# Shaping a minibinder against a VOC domain-containing protein

The target is a VOC domain-containing protein, possibly a single domain of it: MIHHVQVACPAGSEARLRAFYSGTLGWTELDKPPLLAARGGCWFRVPGLGGPDGELHVGVEADFRPARKAHPAFVVDVDAVAAALAAAHHPVRWADPAEIPGRRRFHTFDPVGNRLEFLGTDPGATGRSSGT

The starting binder has 77 residues: REYTPEERELVEEARRRLDELYEKYKDDPRYEVDVLRIPYPPDEKPYAFWPDDEDHYIFAPNPETGEIRMLYVEKKQ

Predicted starting complex, target first:
């Protein structure tokens, strides 16, 4: 069970990160403890689907460059999230369903270039359980 | 907010590189090309960069329109 995932951002990008994660995705921004708030960045609550909420921490990194492959993946209502992204004119790149059978998933990027993956719980396929 | 001359040069180079990459790959079926346009907050320092070893993505703010364009180019599997 993962409490949070951390990704990075350049200094000064917090307003556009809030516009994306809170404005477009609807994730609640969390207050950082005062000593950590001085570092910049922002934290968000990631709503759980039938389980506890998680957190996304976006921390300031000097000389930030987005990773080419490393990325977090979130279990969400994938159709609702894709619709919210499309309404904001944010690209949604659906993966080939044959790659992970029974998992509808898509990739996108946050406003500083972090790759993000969103995937749903397909009742037919994900009902096969963790036997895999 | 007004950019310094250095910030303006960075932004203009990033826009030129973005346009060149887009033109190079937009019709190439071996590549997925994503273009993202997001609002640029007026008090943010301009942010632009491109990879040193591969041109997979470029960020190009446009202070005249108030947007950042982000281009992503990825070879299909």

The site consists mostly of target loops. P66, P91, F109, P111 and V112 offer nonpolar surface, while R16, R65, R68, R93 and R115 supply positive charge. The binder meets them with three strands and several loop residues.

All structures here are computed, and every verdict on binding is a prediction from a modeled interface, not a measurement. Each step alters the parent sequence, meaning the best design so far. Changed residues always belong to the binder.

## The first strand and nearby loops

Step 1. What happens with V35W, L36Q and E54I together? In the parent, V35 grazes target P91, L36 rests against target H90 and P91, and E54 forms a salt bridge with target R68.

Result: Predicted binding is weaker, and the parent stays. The variant cannot be placed reliably. Added bulk, a lost nonpolar contact or a lost charge pair could each contribute.

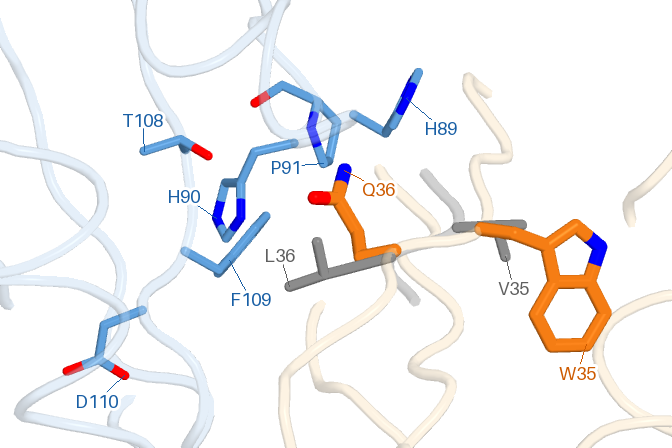
L36Q and V35W are overlaid on the parent's pose near target H90 and P91, with old side chains gray, new ones orange and target residues blue. Each close-up shows one of several predicted models, with close polar atoms joined by dashes; the text follows the consensus of the predictions, so the two can differ.

Step 2. What does D34T do? D34, on the first strand, lies against target R93 and pairs with its charge.

Result: Predicted binding is about the same, so the change is not kept. T34 hydrogen bonds to target R93, perhaps making up for the salt bridge. Elsewhere, binder D52 loses its bridge to target R65.

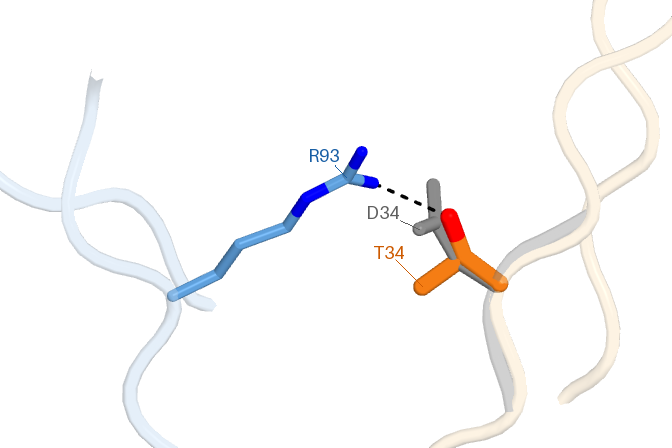
D34T is shown beside target R93.

Step 3. How does D43G fare, at a loop position with no lasting contact with the target?

Result: The prediction is essentially unchanged, and the parent stands. G43 makes no regular contact either, which probably explains why removing the side chain matters little.

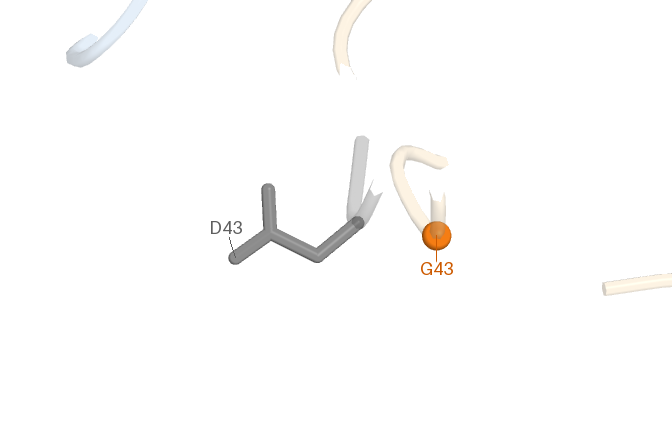
D43G is shown with no target residue near enough to draw.

## The surface facing target P91, R93 and F109

Step 4. What follows from H56Q, Y57P and E74Q? In the binder's loop, H56 brushes target R68 and Y57 leans on target P66. On the third strand, E74 forms salt bridges with target R93 and R115.

Result: The set is predicted to boost binding greatly, and this becomes the parent sequence. The binder settles into a different position. Q56 hydrogen bonds to the backbone of target P66 and A67 and lies along R68, P57 meets target F109, and Q74 touches and hydrogen bonds to target R93. Binder Y47 also gains a hydrogen bond to the target backbone at V112. The new seating may suit the target's loops better, though no single change can take the credit.

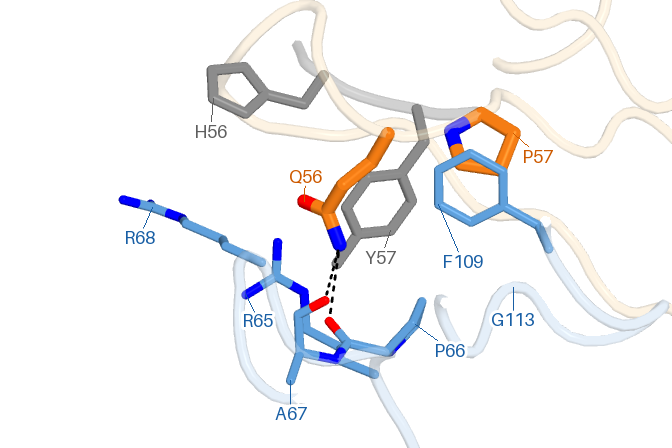
Y57P and H56Q appear with target P66, A67, R68 and F109.

Step 5. What does D34T do in this parent, where D34 touches target P91 and forms a salt bridge with target R93?

Result: Predicted binding is stronger, and T34 is carried forward. It keeps the contact with target P91, which binder Y72 now reaches too, while binder Q74 loses its hydrogen bond to target R93. Threonine suits strands, and its methyl group may fit well against proline. Since the same change is neutral in step 2, its value seems to depend on the new seating.

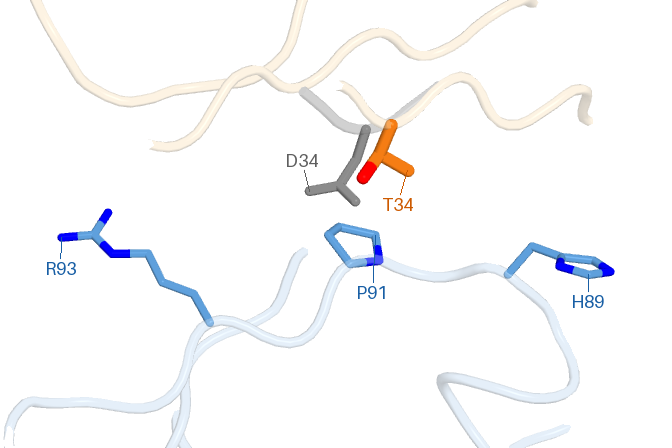
D34T is shown with target H89, P91 and R93.

Step 6. How about E9A, L36S and R69I? L36 sits against target H89 and H90. Neither E9, in the helix, nor R69, on the third strand, consistently reaches the target.

Result: These changes are predicted to boost binding, and all enter the parent sequence. S36 hydrogen bonds to the backbone of target H89, while A9 and I69 remain outside the interface. Binder Y72 gains contact with target R93, and binder Q56 loses its bond to target P66. The serine's new bond is a plausible cause, but indirect effects of the other changes cannot be excluded.

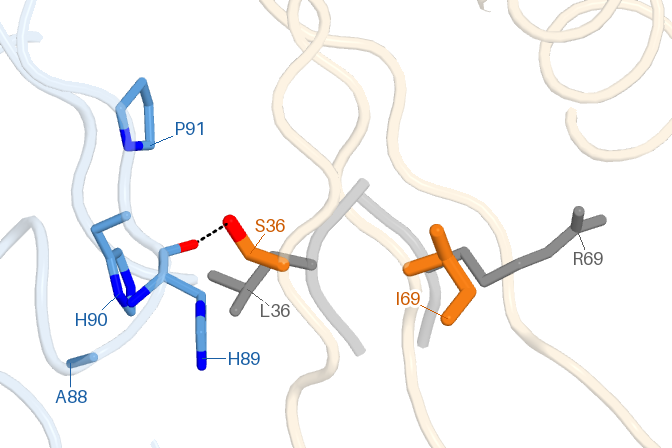
L36S and R69I are drawn with target A88, H89, H90 and P91.

## The middle loops and neighboring strands

Step 7. What comes of F49L, D55W and F59R? F49 lies against target R65 and P66, and F59, on the second strand, covers target P111, V112 and G113. D55 forms salt bridges with target R93 and R115, and its backbone hydrogen bonds to the latter.

Result: Predicted binding is far weaker, and the set is dropped. No dependable bound arrangement emerges. Removing an acid from beside arginines and putting a charge on a nonpolar patch are both likely costs.

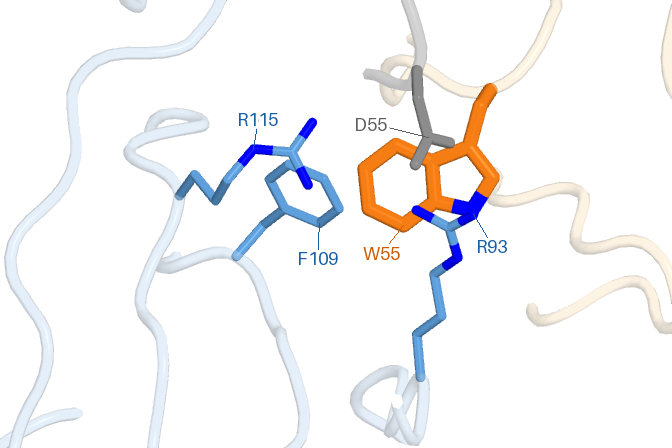
D55W is overlaid on the parent's pose near target R93, F109 and R115.

Step 8. What is the effect of I38V, F59Y and I68V, one on each strand? I38 touches target R16 and P111, F59 covers target P111 through G113, and I68 meets target R16.

Result: The trio is predicted to diminish binding sharply and is not kept. V38 no longer reaches target P111, and V68 only skims target R16. Y59 retains the ring's contacts and adds hydrogen bonds to the backbone of target D110 and G113. Shorter side chains may loosen the fit, or burying a hydroxyl may cost more than its bonds repay.

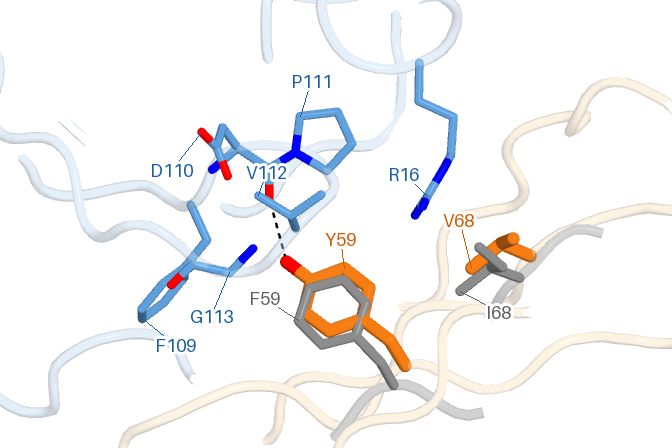
F59Y and I68V appear with target R16, D110, P111, V112 and G113.

Step 9. Where do S36L, Q56W and I68E lead? S36 and Q56 hydrogen bond to the target backbone at H89 and A67, respectively, and I68 rests on target R16.

Result: Binding is predicted to be much weaker, so the parent remains. With no trustworthy placement, the new contacts are unknown. Leucine cannot make serine's side-chain bond, and tryptophan may crowd the loop. Any attraction between E68 and target R16 appears insufficient to compensate.

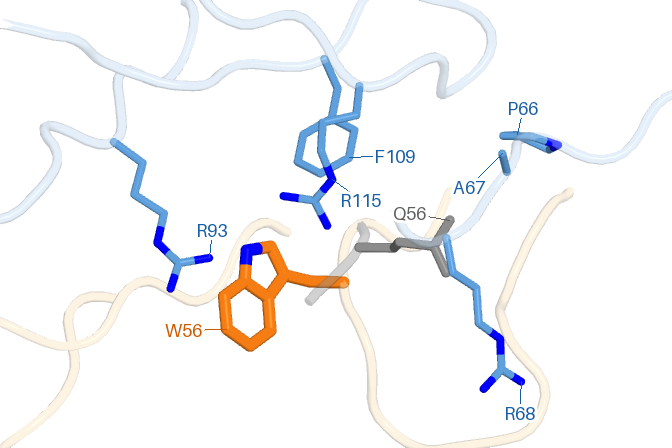
Q56W is shown with target P66, A67, R68 and F109.

Step 10. What does D55N do alone? D55 pairs with the charges of target R93 and R115 and also bonds to R115 through its own backbone.

Result: This change is predicted to diminish binding, and D55 stays. N55 keeps the backbone bond but loses the salt bridges, while binder Q56 regains its bond to target P66. Asparagine is nearly the same shape as aspartate, so the comparison suggests that the negative charge itself matters.

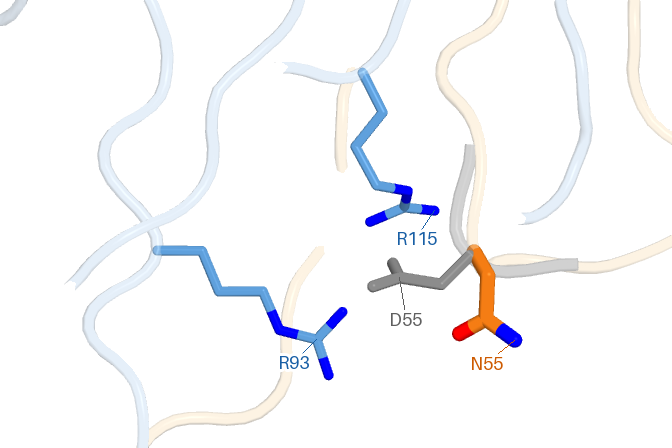
D55N is drawn beside target R93 and R115.

Step 11. How do F49M, Q56D and P57Y fare? F49 contacts target R65 and P66, Q56 bonds to the backbone of target A67, and P57 sits against target F109.

Result: Predicted binding is far weaker, and the parent is retained. The binder moves, with M49 on target P66 and R68, D56 bridging to target R93, and Y57 on target F109. The first strand loses contacts with target P91, H89 and R16, which may outweigh the new charge pairing.

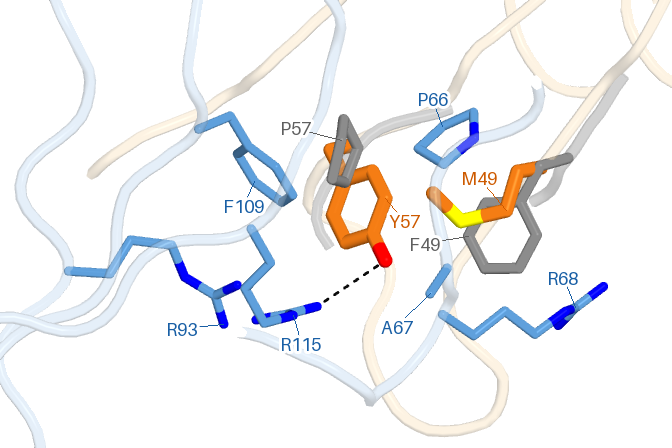
F49M and P57Y appear near target P66, R68 and F109, with the old binder overlaid on the new pose.

Step 12. What happens with S36D, F49R and D55L? S36 bonds to the backbone of target H89, F49 leans on target R65 and P66, and D55 pairs with target R93 and R115.

Result: Together they are predicted to diminish binding greatly, and none is kept. The model finds no convincing complex. Losing the charge at binder position 55 probably hurts, as in step 10, and R49 may be repelled by target R65.

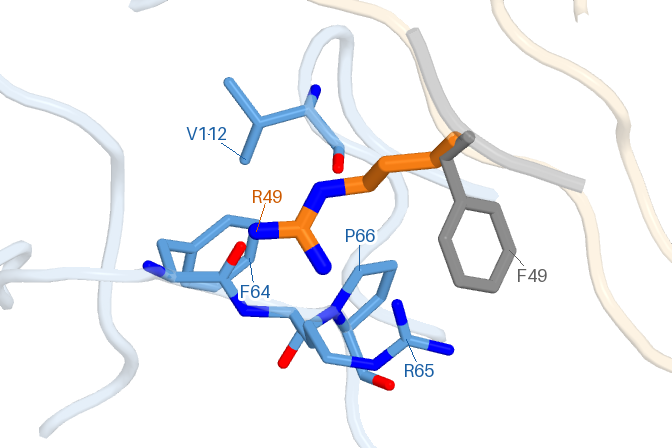
F49R is overlaid on the parent's pose near target F64, R65, P66 and V112.

Step 13. What about Y40E, F49I and Y72R? Y40, in a loop, makes glancing contact with target R16. F49 meets target R65 and P66, and Y72 spans target P91, R93 and F109 from the third strand.

Result: Much weaker binding is predicted, leaving the parent in place. The variant's position is uncertain. All three changes remove aromatic surface, and R72 would bring positive charge near target R93, so several explanations are possible.

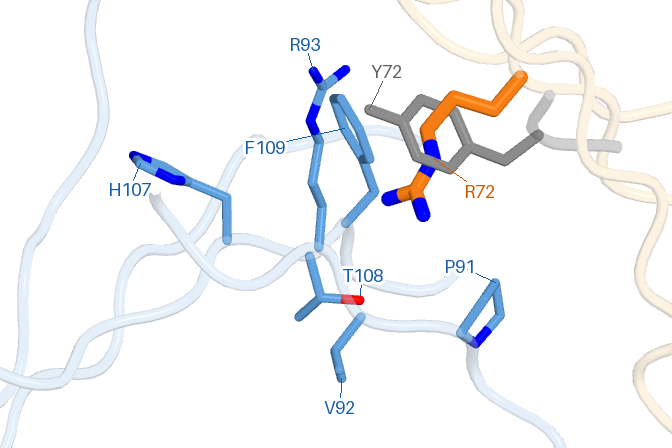
Y72R is shown with target P91, R93 and F109.

Step 14. What follows from E54D, D55P and Q74E? E54 lies along target R68, D55 engages target R93 and R115, and Q74 rests against target R93.

Result: The set is predicted to diminish binding steeply and is discarded. No clear binding arrangement is found. Proline has neither a charge nor a backbone NH, so it likely disrupts what D55 provides. Restoring the acid at binder position 74 does not rescue the combination.

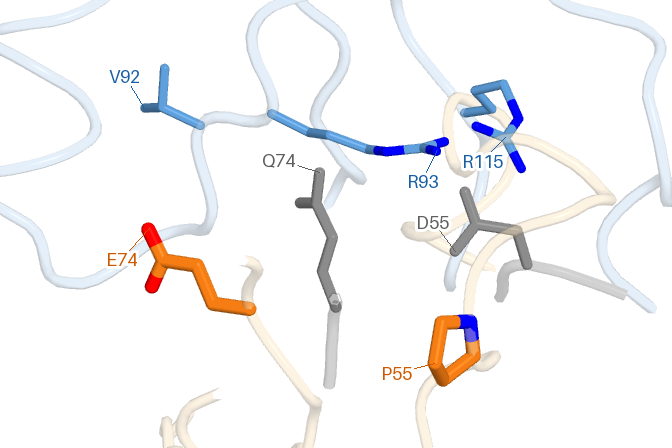
Q74E and D55P are overlaid on the parent's pose beside target V92, R93 and R115.

## Contacts with the target's backbone and rings

Step 15. What does S36Y do by itself? S36 hydrogen bonds to the backbone of target H89.

Result: Predicted binding is far weaker, so serine stays. Y36 touches and hydrogen bonds to target H90 instead. Binder I68 loses contact with target R16, as does binder Y72 with target R93. The large ring may nudge the strands out of place, trading a local gain for losses farther away.

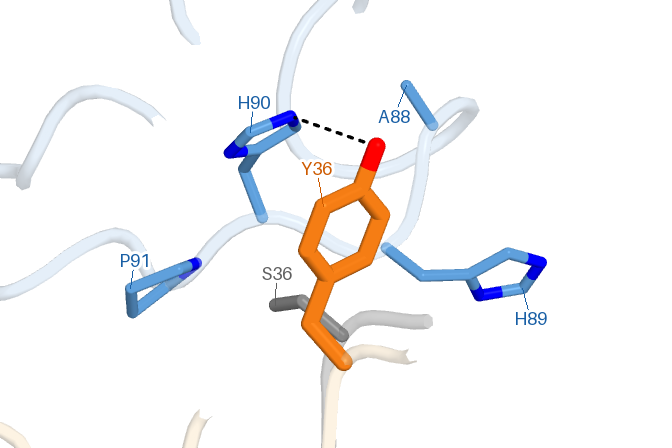
S36Y appears with target A88, H89, H90 and P91.

Step 16. How do E44P, F49L and Q56M turn out? E44 touches target G12 and forms a salt bridge with target R16. F49 contacts target R65 and P66, and Q56 bonds to the backbone of target A67.

Result: The changes are predicted to diminish binding greatly and are left behind. In a repositioned binder, P44 only grazes target G12, L49 meets target F64, P66 and V112, and M56 lies along target P66 through R68. Binder I38 loses target R16 and P111. The new contacts apparently cannot replace this packing, the salt bridge and the backbone bond.

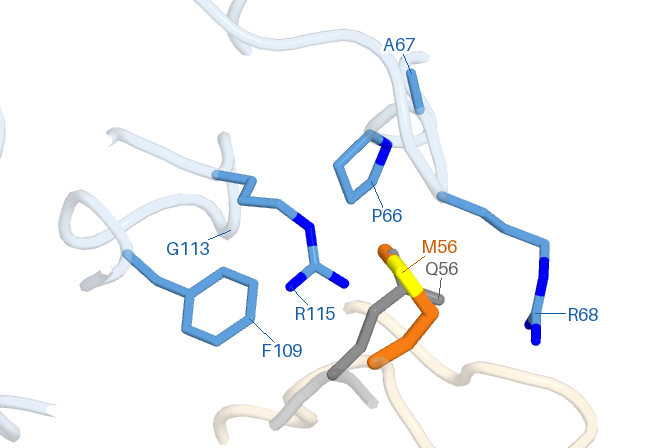
Q56M is drawn with target P66, A67, R68 and F109.

Step 17. What is the effect of A9E, S36Y and Q56V? A9 has no regular partner on the target, while S36 and Q56 bond to its backbone at H89 and A67.

Result: Predicted binding is much weaker, and the parent holds. E9 stays out of contact, Y36 rests on target P91, and V56 touches target R68. The backbone bonds disappear, along with the salt bridges of binder D55. Given step 15, S36Y could explain much of the loss.

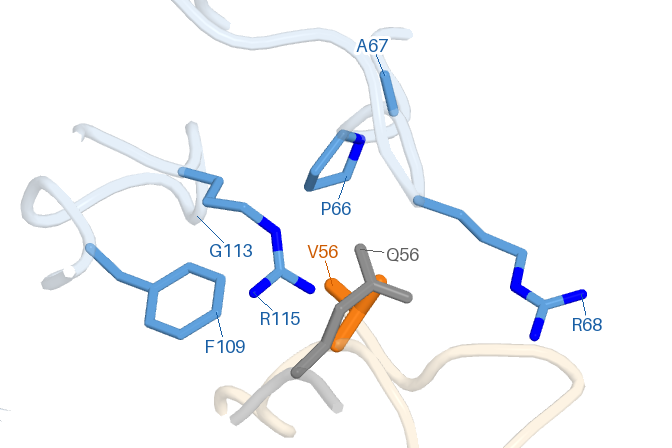
Q56V is shown near target P66, A67, R68 and R115.

Step 18. What comes of E44D, Y47N and D55A? E44 pairs with target R16, and D55 with target R93 and R115. Y47 nestles among target P10, R16, F64 and V112 and hydrogen bonds to the V112 backbone.

Result: Far weaker binding is predicted, and the parent sequence is unchanged. The variant has no well-defined place on the target. Each change shortens a loop side chain, probably sacrificing reach, aromatic packing or charge, but their shares cannot be separated.

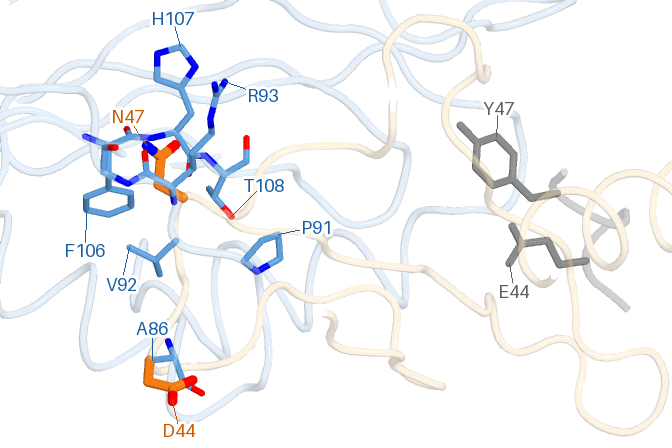
Y47N and E44D are overlaid on the parent's pose, with target P91, R93, W94 and F106 among the residues drawn.

Step 19. What does P57L do, where the proline ring lies against target F109?

Result: It is predicted to diminish binding sharply, and proline stays. L57 still touches target F109, but binder E44, Y47 and D55 lose their contact with target G12, contact with F64 and salt bridge with R93, respectively. Proline's restricted backbone may hold the loop in a shape that positions the wider interface.

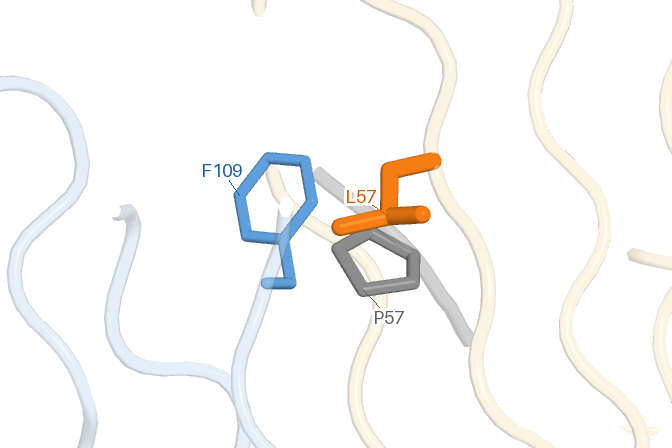
P57L is shown beside target F109.

## The whole interface

The best design comes from step 6 and carries E9A, D34T, L36S, H56Q, Y57P, R69I and E74Q. Its predicted binding is far stronger than that of the starting binder, and its interface is modeled with confidence.

Its sequence is: REYTPEERALVEEARRRLDELYEKYKDDPRYEVTVSRIPYPPDEKPYAFWPDDEDQPIFAPNPETGEIIMLYVQKKQ

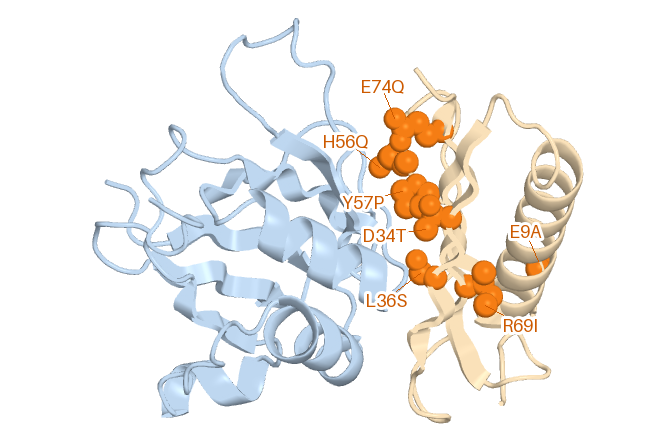
The final complex shows the target in pale blue and the binder in pale orange, with side chains that differ from the start as orange spheres.

The predictions favor a binder loop with an acid at 55 facing target R93 and R115, a glutamine at 56 reaching the backbone of target A67, and a proline at 57 against target F109. On the first strand, they favor threonine at 34 beside target P91 and a small hydrogen-bonding serine at 36 beside target H89. Single changes support the choices at 34, 36, 55 and 57.

Evidence for the rest comes from contacts and combined changes, so it is less certain. It favors keeping aromatic rings at binder positions 47, 49, 59 and 72, with isoleucines at 38 and 68 and glutamate at 44 around target R16. The predictions argue against a bulky ring at 36, neutralizing 55 or replacing the proline at 57, and more tentatively against swapping interface aromatics for arginine on this already positive surface.